User: The target is steroid delta-isomerase, with this sequence: MTVTREQVLAVVQSYCDLLTSGTAAQIADLYADDATVEDPLGADVLKGREAIQGFYATIEPLDRHGELKLVRATNNEAAFNFELTIKHANGGMVIAPIDVMTFDDNGKITSMRAFWTQDDIKQL
The starting nanobody, numbered sequentially rather than by an antibody scheme, is: EVQLVESGGGLVQPGRSLTLSCAASGFTISDAVMGWYRQAPGKQRELVAAIFEDRTRYADSVKGRFTISRDNAKNSIYLQMNSLRPEDTALYYCAALLLLNLTYYWGQGTQVTVSS

The two are predicted to dock like this:
Amino acid sequence: MTVTREQVLAVVQSYCDLLTSGTAAQIADLYADDATVEDPLGADVLKGREAIQGFYATIEPLDRHGELKLVRATNNEAAFNFELTIKHANGGMVIAPIDVMTFDDNGKITSMRAFWTQDDIKQL
Amino acid sequence: EVQLVESGGGLVQPGRSLTLSCAASGFTISDAVMGWYRQAPGKQRELVAAIFEDRTRYADSVKGRFTISRDNAKNSIYLQMNSLRPEDTALYYCAALLLLNLTYYWGQGTQVTVSS
């Protein structure tokens, strides 16, 4: 069994949808058990389900909305741009990273690298 | 400058309680997702609890035993740890995810050791 481009695109869309209303566990379920996350590039690399779920757990209490803007994919890799809008009592922000993901044959994410800096954040 | 200073760690017997405190300076804690993380020897750092506005999240391993709270007037957060187990032994870090820049800031950590 091999992952298809269509499956990769579906996982990317699911990732962005879960950034809006998903739990950290739902997001972590997209990842392979030994996957890695580097977000942003230069941060400590997170490895494994517990670390990755813990990372996404920090955004769970936020009022957030994720929107996929552009995706390019092969059978086992994708690069995509999305916007994450975060609102809070004193205003809000939009961050617009580019993420690069690799996938295993079951369509699980094996690595994620997020490209962004402060210049990619817009205050609302 | 952003600073986070933890206190309240120590050596305790299983089943006992501890309260950790974290005093923040250089930002207002209501502008951040505040949290407690822990790192046991040989393991990666894991989230214990997080708080933003009126919403909290807990690791499954601590639900029902640990409570995160905050005091905006003291610009501080707390972790009430009840029914401590040897598995809770770790270096506990206060962390802030500032929403202005989506940057994590970390304290130096306070050691909690649970042993009989």
């Amino acid at each position: 069994m091999t992952v298809t481009r269509e499956q990769v695109l579906a996982v990317v869309q699911s990732y962005c949808d879960l950034l809006t209303s998903g739990t950290a566990a739902q997001i972590a379920d997209l990842y392979a058990d030994d996957a890695t996350v580097e977000d942003p590039l230069g941060a400590d690399v997170l490895k494994g389900r517990e670390a990755i779920q813990g990372f996404y757990a920090t955004i769970e209490p936020l009022d957030r909305h994720g929107e996929l803007k552009l995706v390019r994919a092969t059978n086992n890799e994708a690069a995509f741009n999305f916007e994450l809008t975060i609102k809070h009592a004193n205003g809000g922000m939009v961050i617009a990273p580019i993420d690069v993901m690799t996938f295993d044959d079951n369509g699980k994410i094996t690595s994620m690298r997020a490209f962004w800096t402060q210049d990619d954040i817009k205050q609302l | 400058e952003v600073q986070l200073v933890e206190s309240g760690g120590g050596l305790v017997q299983p089943g006992r309680s501890l309260t950790l405190s974290c005093a923040a300076s250089g930002f207002t804690i209501s502008d951040a997702v505040m949290g407690w993380y822990r790192q046991a020897p040989g393991k990666q750092r894991e989230l214990v609890a997080a708080i933003f506005e009126d919403r909290t999240r807990y690791a499954d391993s601590v639900k029902g035993r640990f409570t995160i709270s905050r005091d905006n007037a003291k610009n501080s957060i707390y972790l009430q740890m009840n029914s401590l187990r040897p598995e809770d032994t770790a270096l506990y870090y206060c962390a802030a995810l500032l929403l202005l820049n989506l940057t994590y800031y970390w304290g130096q950590g306070t050691q909690v050791t649970v042993s009989s």

Expert: All structures and outcomes discussed here are computed predictions, not laboratory measurements.

User: What does F52V do in the binder's CDR2?

Expert: F52 rests against target loop residues P61, L62 and H88. The mutation is predicted to be neutral, so the starting design remains the reference. Valine keeps P61 and L62 but loses H88, and binder L102 loses target I121. The ring's extra reach seems dispensable in this setting.

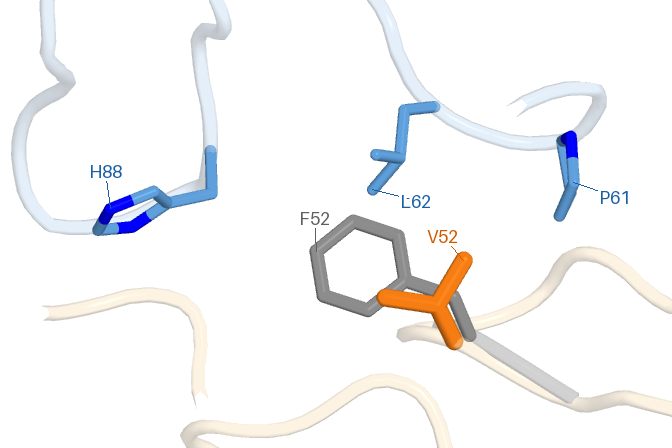
F52V beside target P61, L62 and H88, with the old side chain gray, the new one orange and target residues blue. Here and below, any dashes link polar atoms that lie close in one sampled model; the text counts only contacts that most of the models share.

User: What about N101D in CDR3?

Expert: Binder N101 touches target Q118 and hydrogen-bonds to it through its own backbone. The predicted effect is neutral, and N101 stays. Aspartate preserves that bond, which may explain the tolerance, although binder E53 loses its bond to the backbone of target A89.

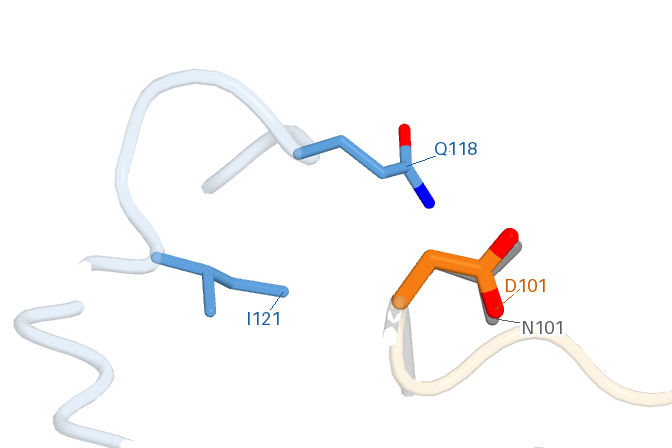
N101D with target Q118 and I121.

User: And L102W, next along the loop?

Expert: Binder L102 sits among target M93, I95, W116 and I121. This mutation is predicted to be beneficial, and the variant becomes the reference. Tryptophan gives up I121 but keeps the others and adds target I59, L62, L84 and I86. Its larger ring probably fills this hydrophobic pocket more completely, outweighing a lost hydrogen bond between binder Y104 and target T58.

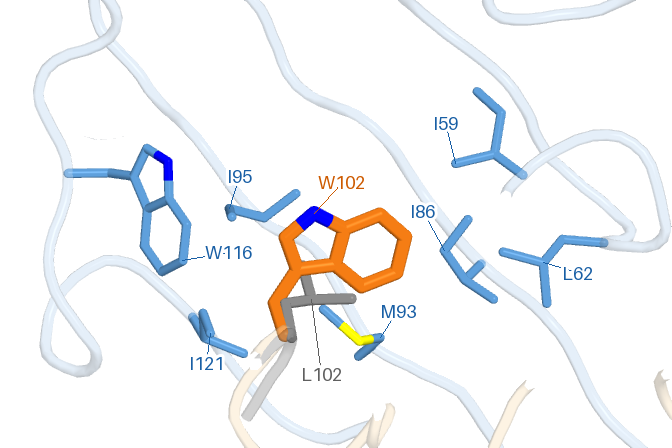
L102W among target I59, L62, I86, M93, I95, W116 and I121.

User: With W102 in place, how does L97A fare?

Expert: L97, in the binder's CDR3, leans on target helix residue T58. Alanine is predicted to be strongly deleterious, so leucine stays. A97 still touches T58, but the binder's framework contacts shift: Y37 loses its hydrogen bond to target T58, and Q44 its bond to the backbone of target K47. Other contacts form, including the bond from binder Y104 to T58, yet leucine may be needed to seat the binder against the helix.

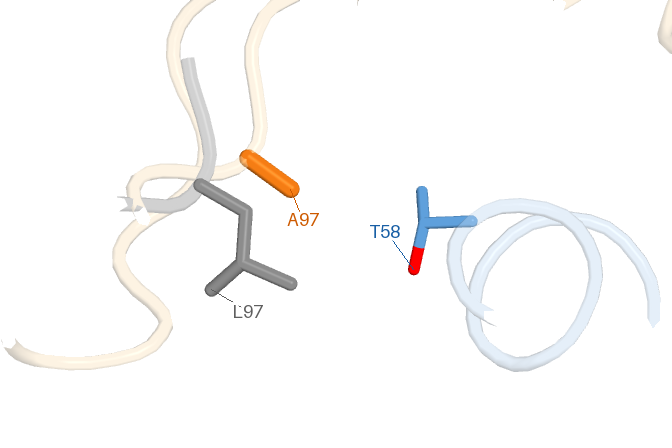
L97A next to target T58.

User: What happens with W102G?

Expert: Binder W102 spans the target pocket from I59 and L62 to I95 and W116. The prediction is strongly deleterious, and W102 is retained. Glycine only grazes target W116 and I121, presumably leaving the pocket empty and the loop more flexible.

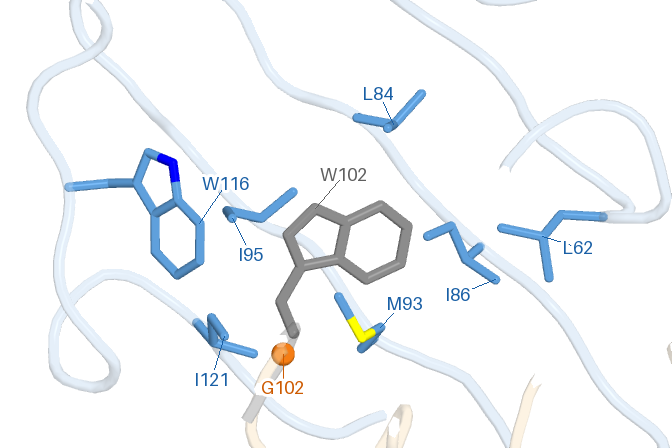
W102G with target L62, L84, I86, M93, I95, W116 and I121.

User: How about W102L/Y104P?

Expert: Binder W102 occupies that pocket, while Y104 lies on target F55 and T58. Together the mutations are predicted to be deleterious, and neither is kept. Leucine reaches only target I86, M93 and I95, and proline only T58. Poorer filling and a constrained backbone could both contribute, but their shares cannot be separated.

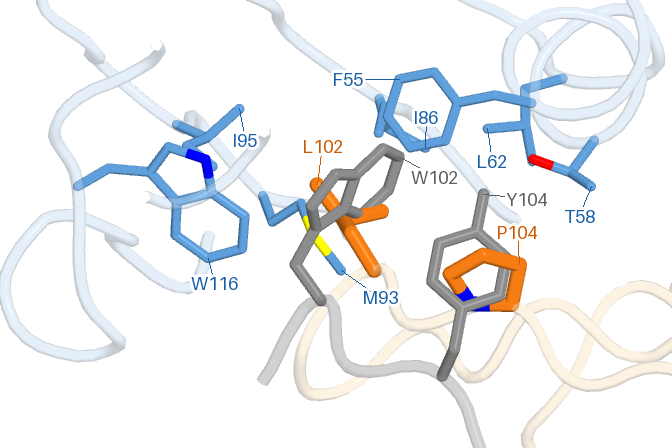
W102L/Y104P with target F55, T58, L62, I86, M93, I95 and W116.

User: Back in CDR2, what does F52Y/R57Y do?

Expert: Binder F52 contacts target P61, L62 and H88. Binder R57 touches target E60 and P61, forming a salt bridge with E60 and a hydrogen bond to its backbone. The pair is predicted to be beneficial and joins W102 in the reference. Y52 covers P61 and L62, while Y57 rests on target A57. Hydrogen bonds appear from binder D31 to target N90 and from binder Y104 to target T58, as binder Y37 loses its own to T58. The salt bridge appears expendable, though neither mutation can take sole credit.

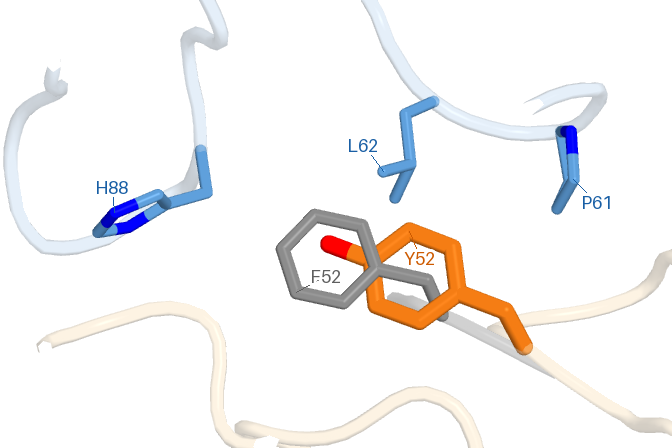
F52Y beside target P61, L62 and H88.

User: What if the binder then takes Y52E?

Expert: Y52 lies over target P61 and L62. Glutamate is predicted to be strongly deleterious, leaving the reference unchanged. It touches the same residues, so contacts alone do not explain the result. Placing a charge against these nonpolar side chains probably carries a desolvation cost.

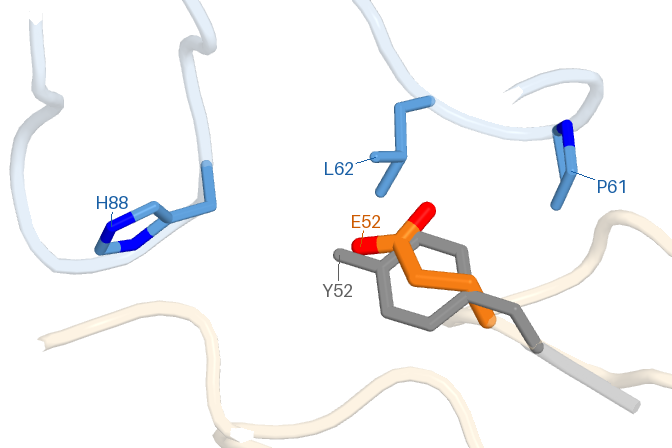
Y52E with target P61, L62 and H88.

User: And R55M, in the same loop?

Expert: Binder R55 rests on target P61 and hydrogen-bonds to its backbone. This variant comes out neutral in the prediction and is not adopted. Methionine still meets P61 without the bond, suggesting that the bond adds little.

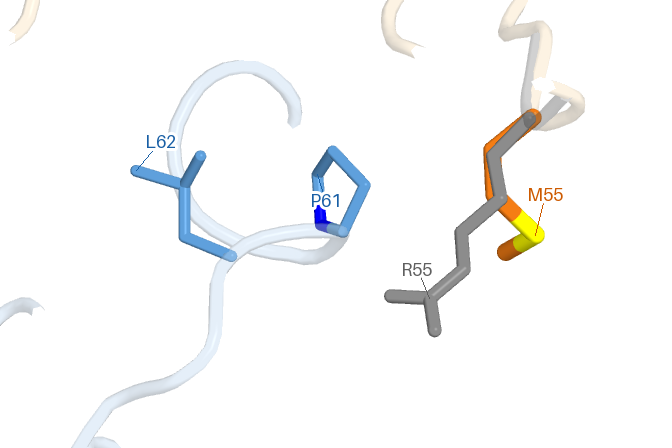
R55M near target P61 and L62.

User: How does V33Y in CDR1 turn out?

Expert: Binder V33 nestles against target T58 and L62. Tyrosine is predicted to be deleterious, so valine remains. The ring keeps T58 but exchanges L62 for target P61, and binder Y104 loses its hydrogen bond to T58. The site may be too tight for so large a side chain.

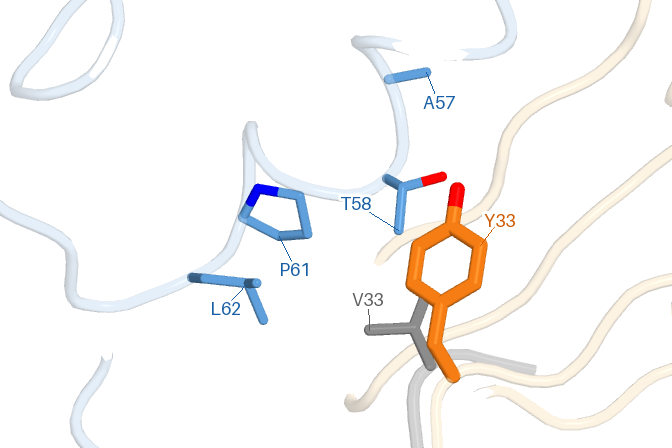
V33Y with target A57, T58, P61 and L62.

User: What about Y52L/L99D?

Expert: Binder Y52 covers target P61 and L62, and L99 in CDR3 meets target L62 and H88. The combination is predicted to be strongly deleterious and is dropped. No reliable binding arrangement emerges, so new contacts cannot be described. Disrupting the nonpolar cover around L62 is a plausible cause, but either mutation could be responsible.

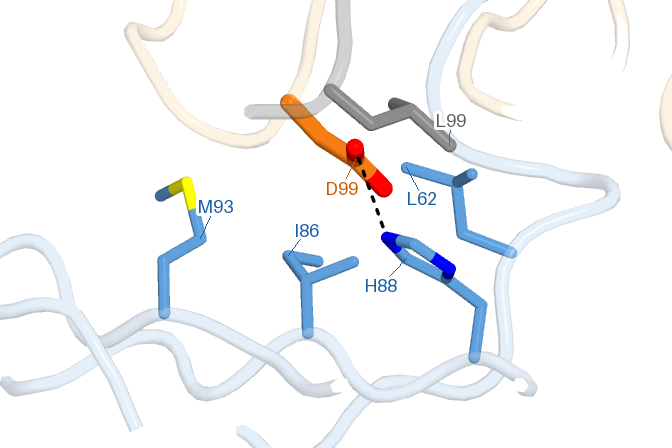
L99D with target L62, I86, H88 and M93.

User: What does Y104R do in CDR3?

Expert: In the current reference, binder Y104 hydrogen-bonds to target T58. Arginine is predicted to be beneficial and is carried forward. It also bonds to T58 and lies against target F55, while binder W102 regains contact with target L84. Its long, flexible chain may fit the helix surface better, despite the loss of hydrogen bonds from binder D31 and R55.

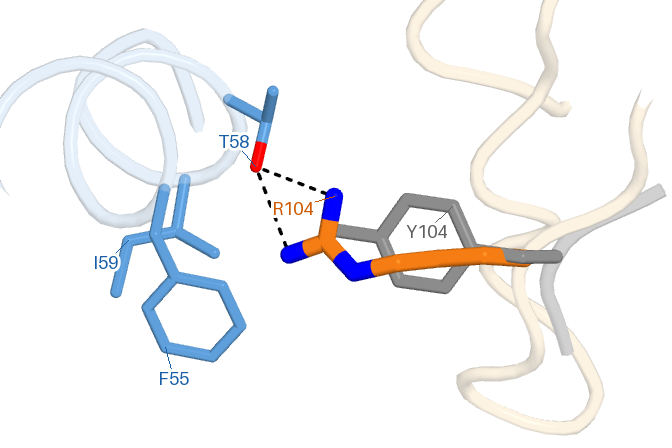
Y104R beside target F55, T58 and I59.

User: From that reference, how does Y52D/R55N fare?

Expert: Both binder Y52 and R55 touch target P61, and Y52 also reaches L62. A strongly deleterious effect is predicted, so both are retained. The replacements each contact only P61, and binder Q44 loses its bond to the backbone of target K47. A poorly tolerated charge at 52 would agree with Y52E, although R55N may contribute.

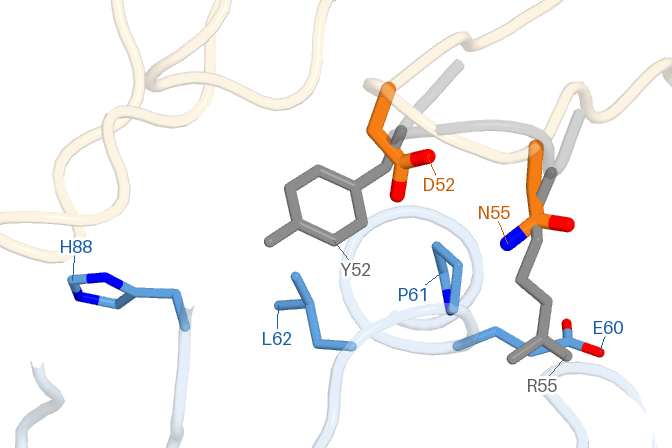
Y52D/R55N with target E60, P61, L62 and H88.

User: And Y52I alone?

Expert: Binder Y52 again starts on target P61 and L62. Isoleucine is predicted to be strongly deleterious, and tyrosine stays. The new side chain holds P61 but misses L62, which may be the cost. Valine keeps both and is neutral against phenylalanine in the starting design, so fit and surrounding residues seem to matter more than any strict need for a ring.

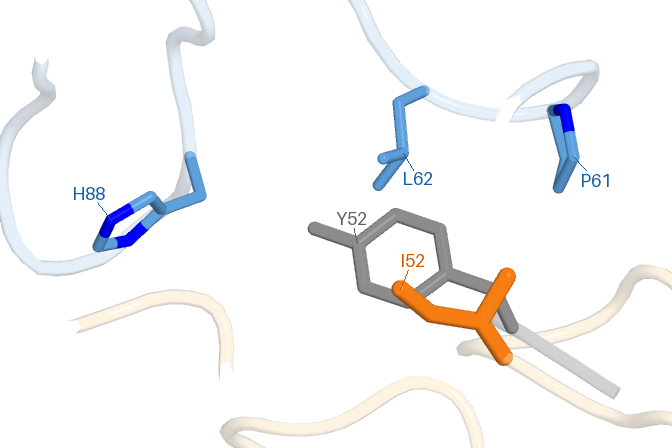
Y52I near target P61, L62 and H88.

User: What happens with D31G in CDR1?

Expert: Binder D31 now only brushes target N90. The change is predicted to be neutral, and the reference stands. Glycine makes no lasting target contact, while binder R55 recovers its bond to the backbone of target P61. Position 31 looks peripheral.

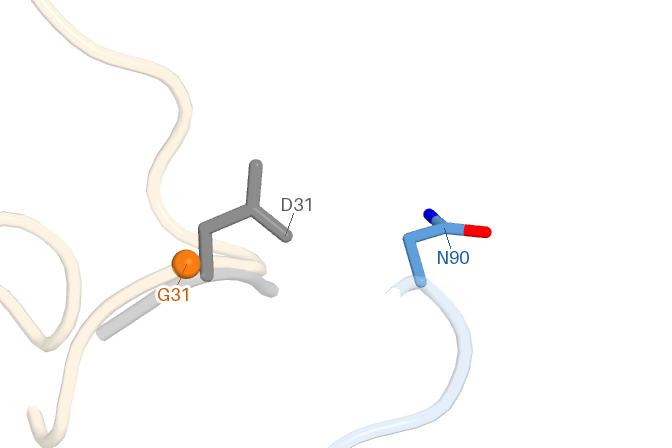
D31G next to target N90.

User: How about R104I?

Expert: Binder R104 lies on target F55 and hydrogen-bonds to T58. The prediction for isoleucine is deleterious, so arginine is kept. I104 has no persistent contact with the target, and binder W102 loses target L84 and I95. A shorter side chain unable to hydrogen-bond probably loosens the loop's hold on both helix and pocket.

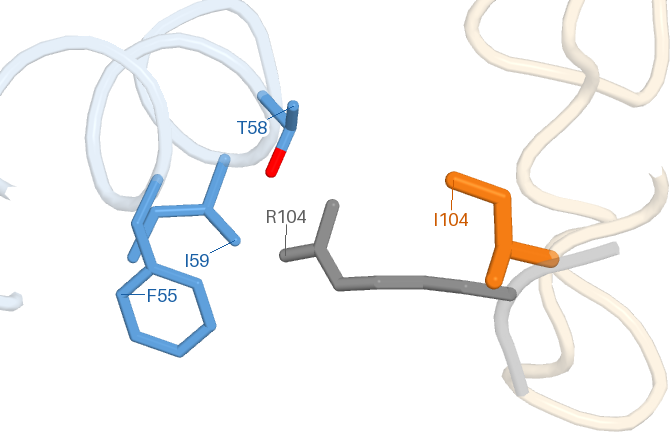
R104I with target F55, T58 and I59.

User: What does N101Y do?

Expert: The backbone of binder N101 bonds to target Q118. Tyrosine is predicted to be strongly deleterious and is not taken up. It preserves that bond and adds contact with target Q123, but binder T103 loses its hydrogen bond to Q118, and binder W102 loses target L84 and I95. Since the similarly sized aspartate can stand in for asparagine, tyrosine's bulk may be displacing its neighbours.

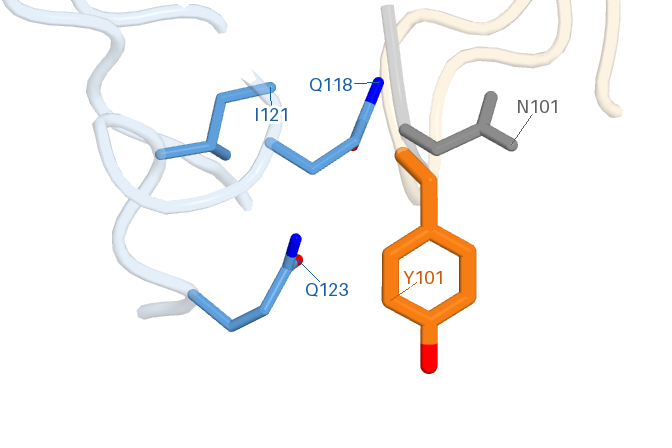
N101Y with target Q118, I121 and Q123.

User: Which design is best overall?

Expert: The reference carrying F52Y/R57Y/L102W/Y104R is predicted to be far better than the start, with a confidently modelled interface. Its sequence is: EVQLVESGGGLVQPGRSLTLSCAASGFTISDAVMGWYRQAPGKQRELVAAIYEDRTYYADSVKGRFTISRDNAKNSIYLQMNSLRPEDTALYYCAALLLLNWTRYWGQGTQVTVSS

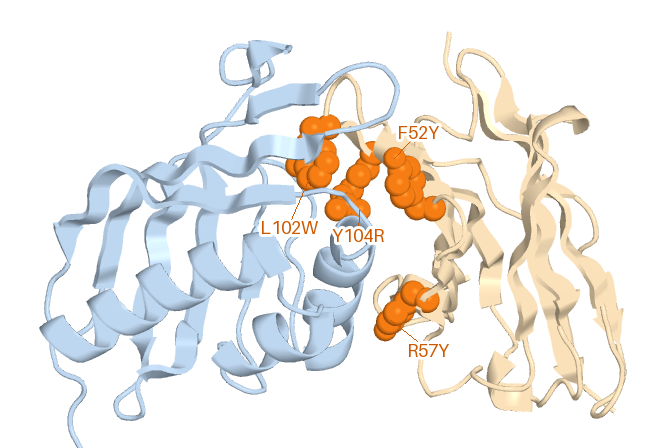
The whole final complex, with the target pale blue, the binder pale orange and side chains that differ from the start as orange spheres.

User: What does this target want from a binder?

Expert: The predictions favor a large aromatic side chain at binder 102, where tryptophan fills the pocket formed by target I59, L62, L84, I86, M93, I95 and W116. At binder 104 they favor arginine, which both reaches target F55 and hydrogen-bonds to T58. Nearby, binder N101 and T103 bond to target Q118, and the backbone of binder L100 to target Q123.

Around target T58, P61 and L62, the favored surface is largely nonpolar: binder V33, L97, L99 and Y52, the last introduced together with Y57. Binder positions 31 and 55 appear more forgiving.

The predictions argue against shrinking binder 97 or 102, adding a bulky ring at 33 or 101, putting an acidic residue or isoleucine at 52, and giving up the long polar side chain at 104.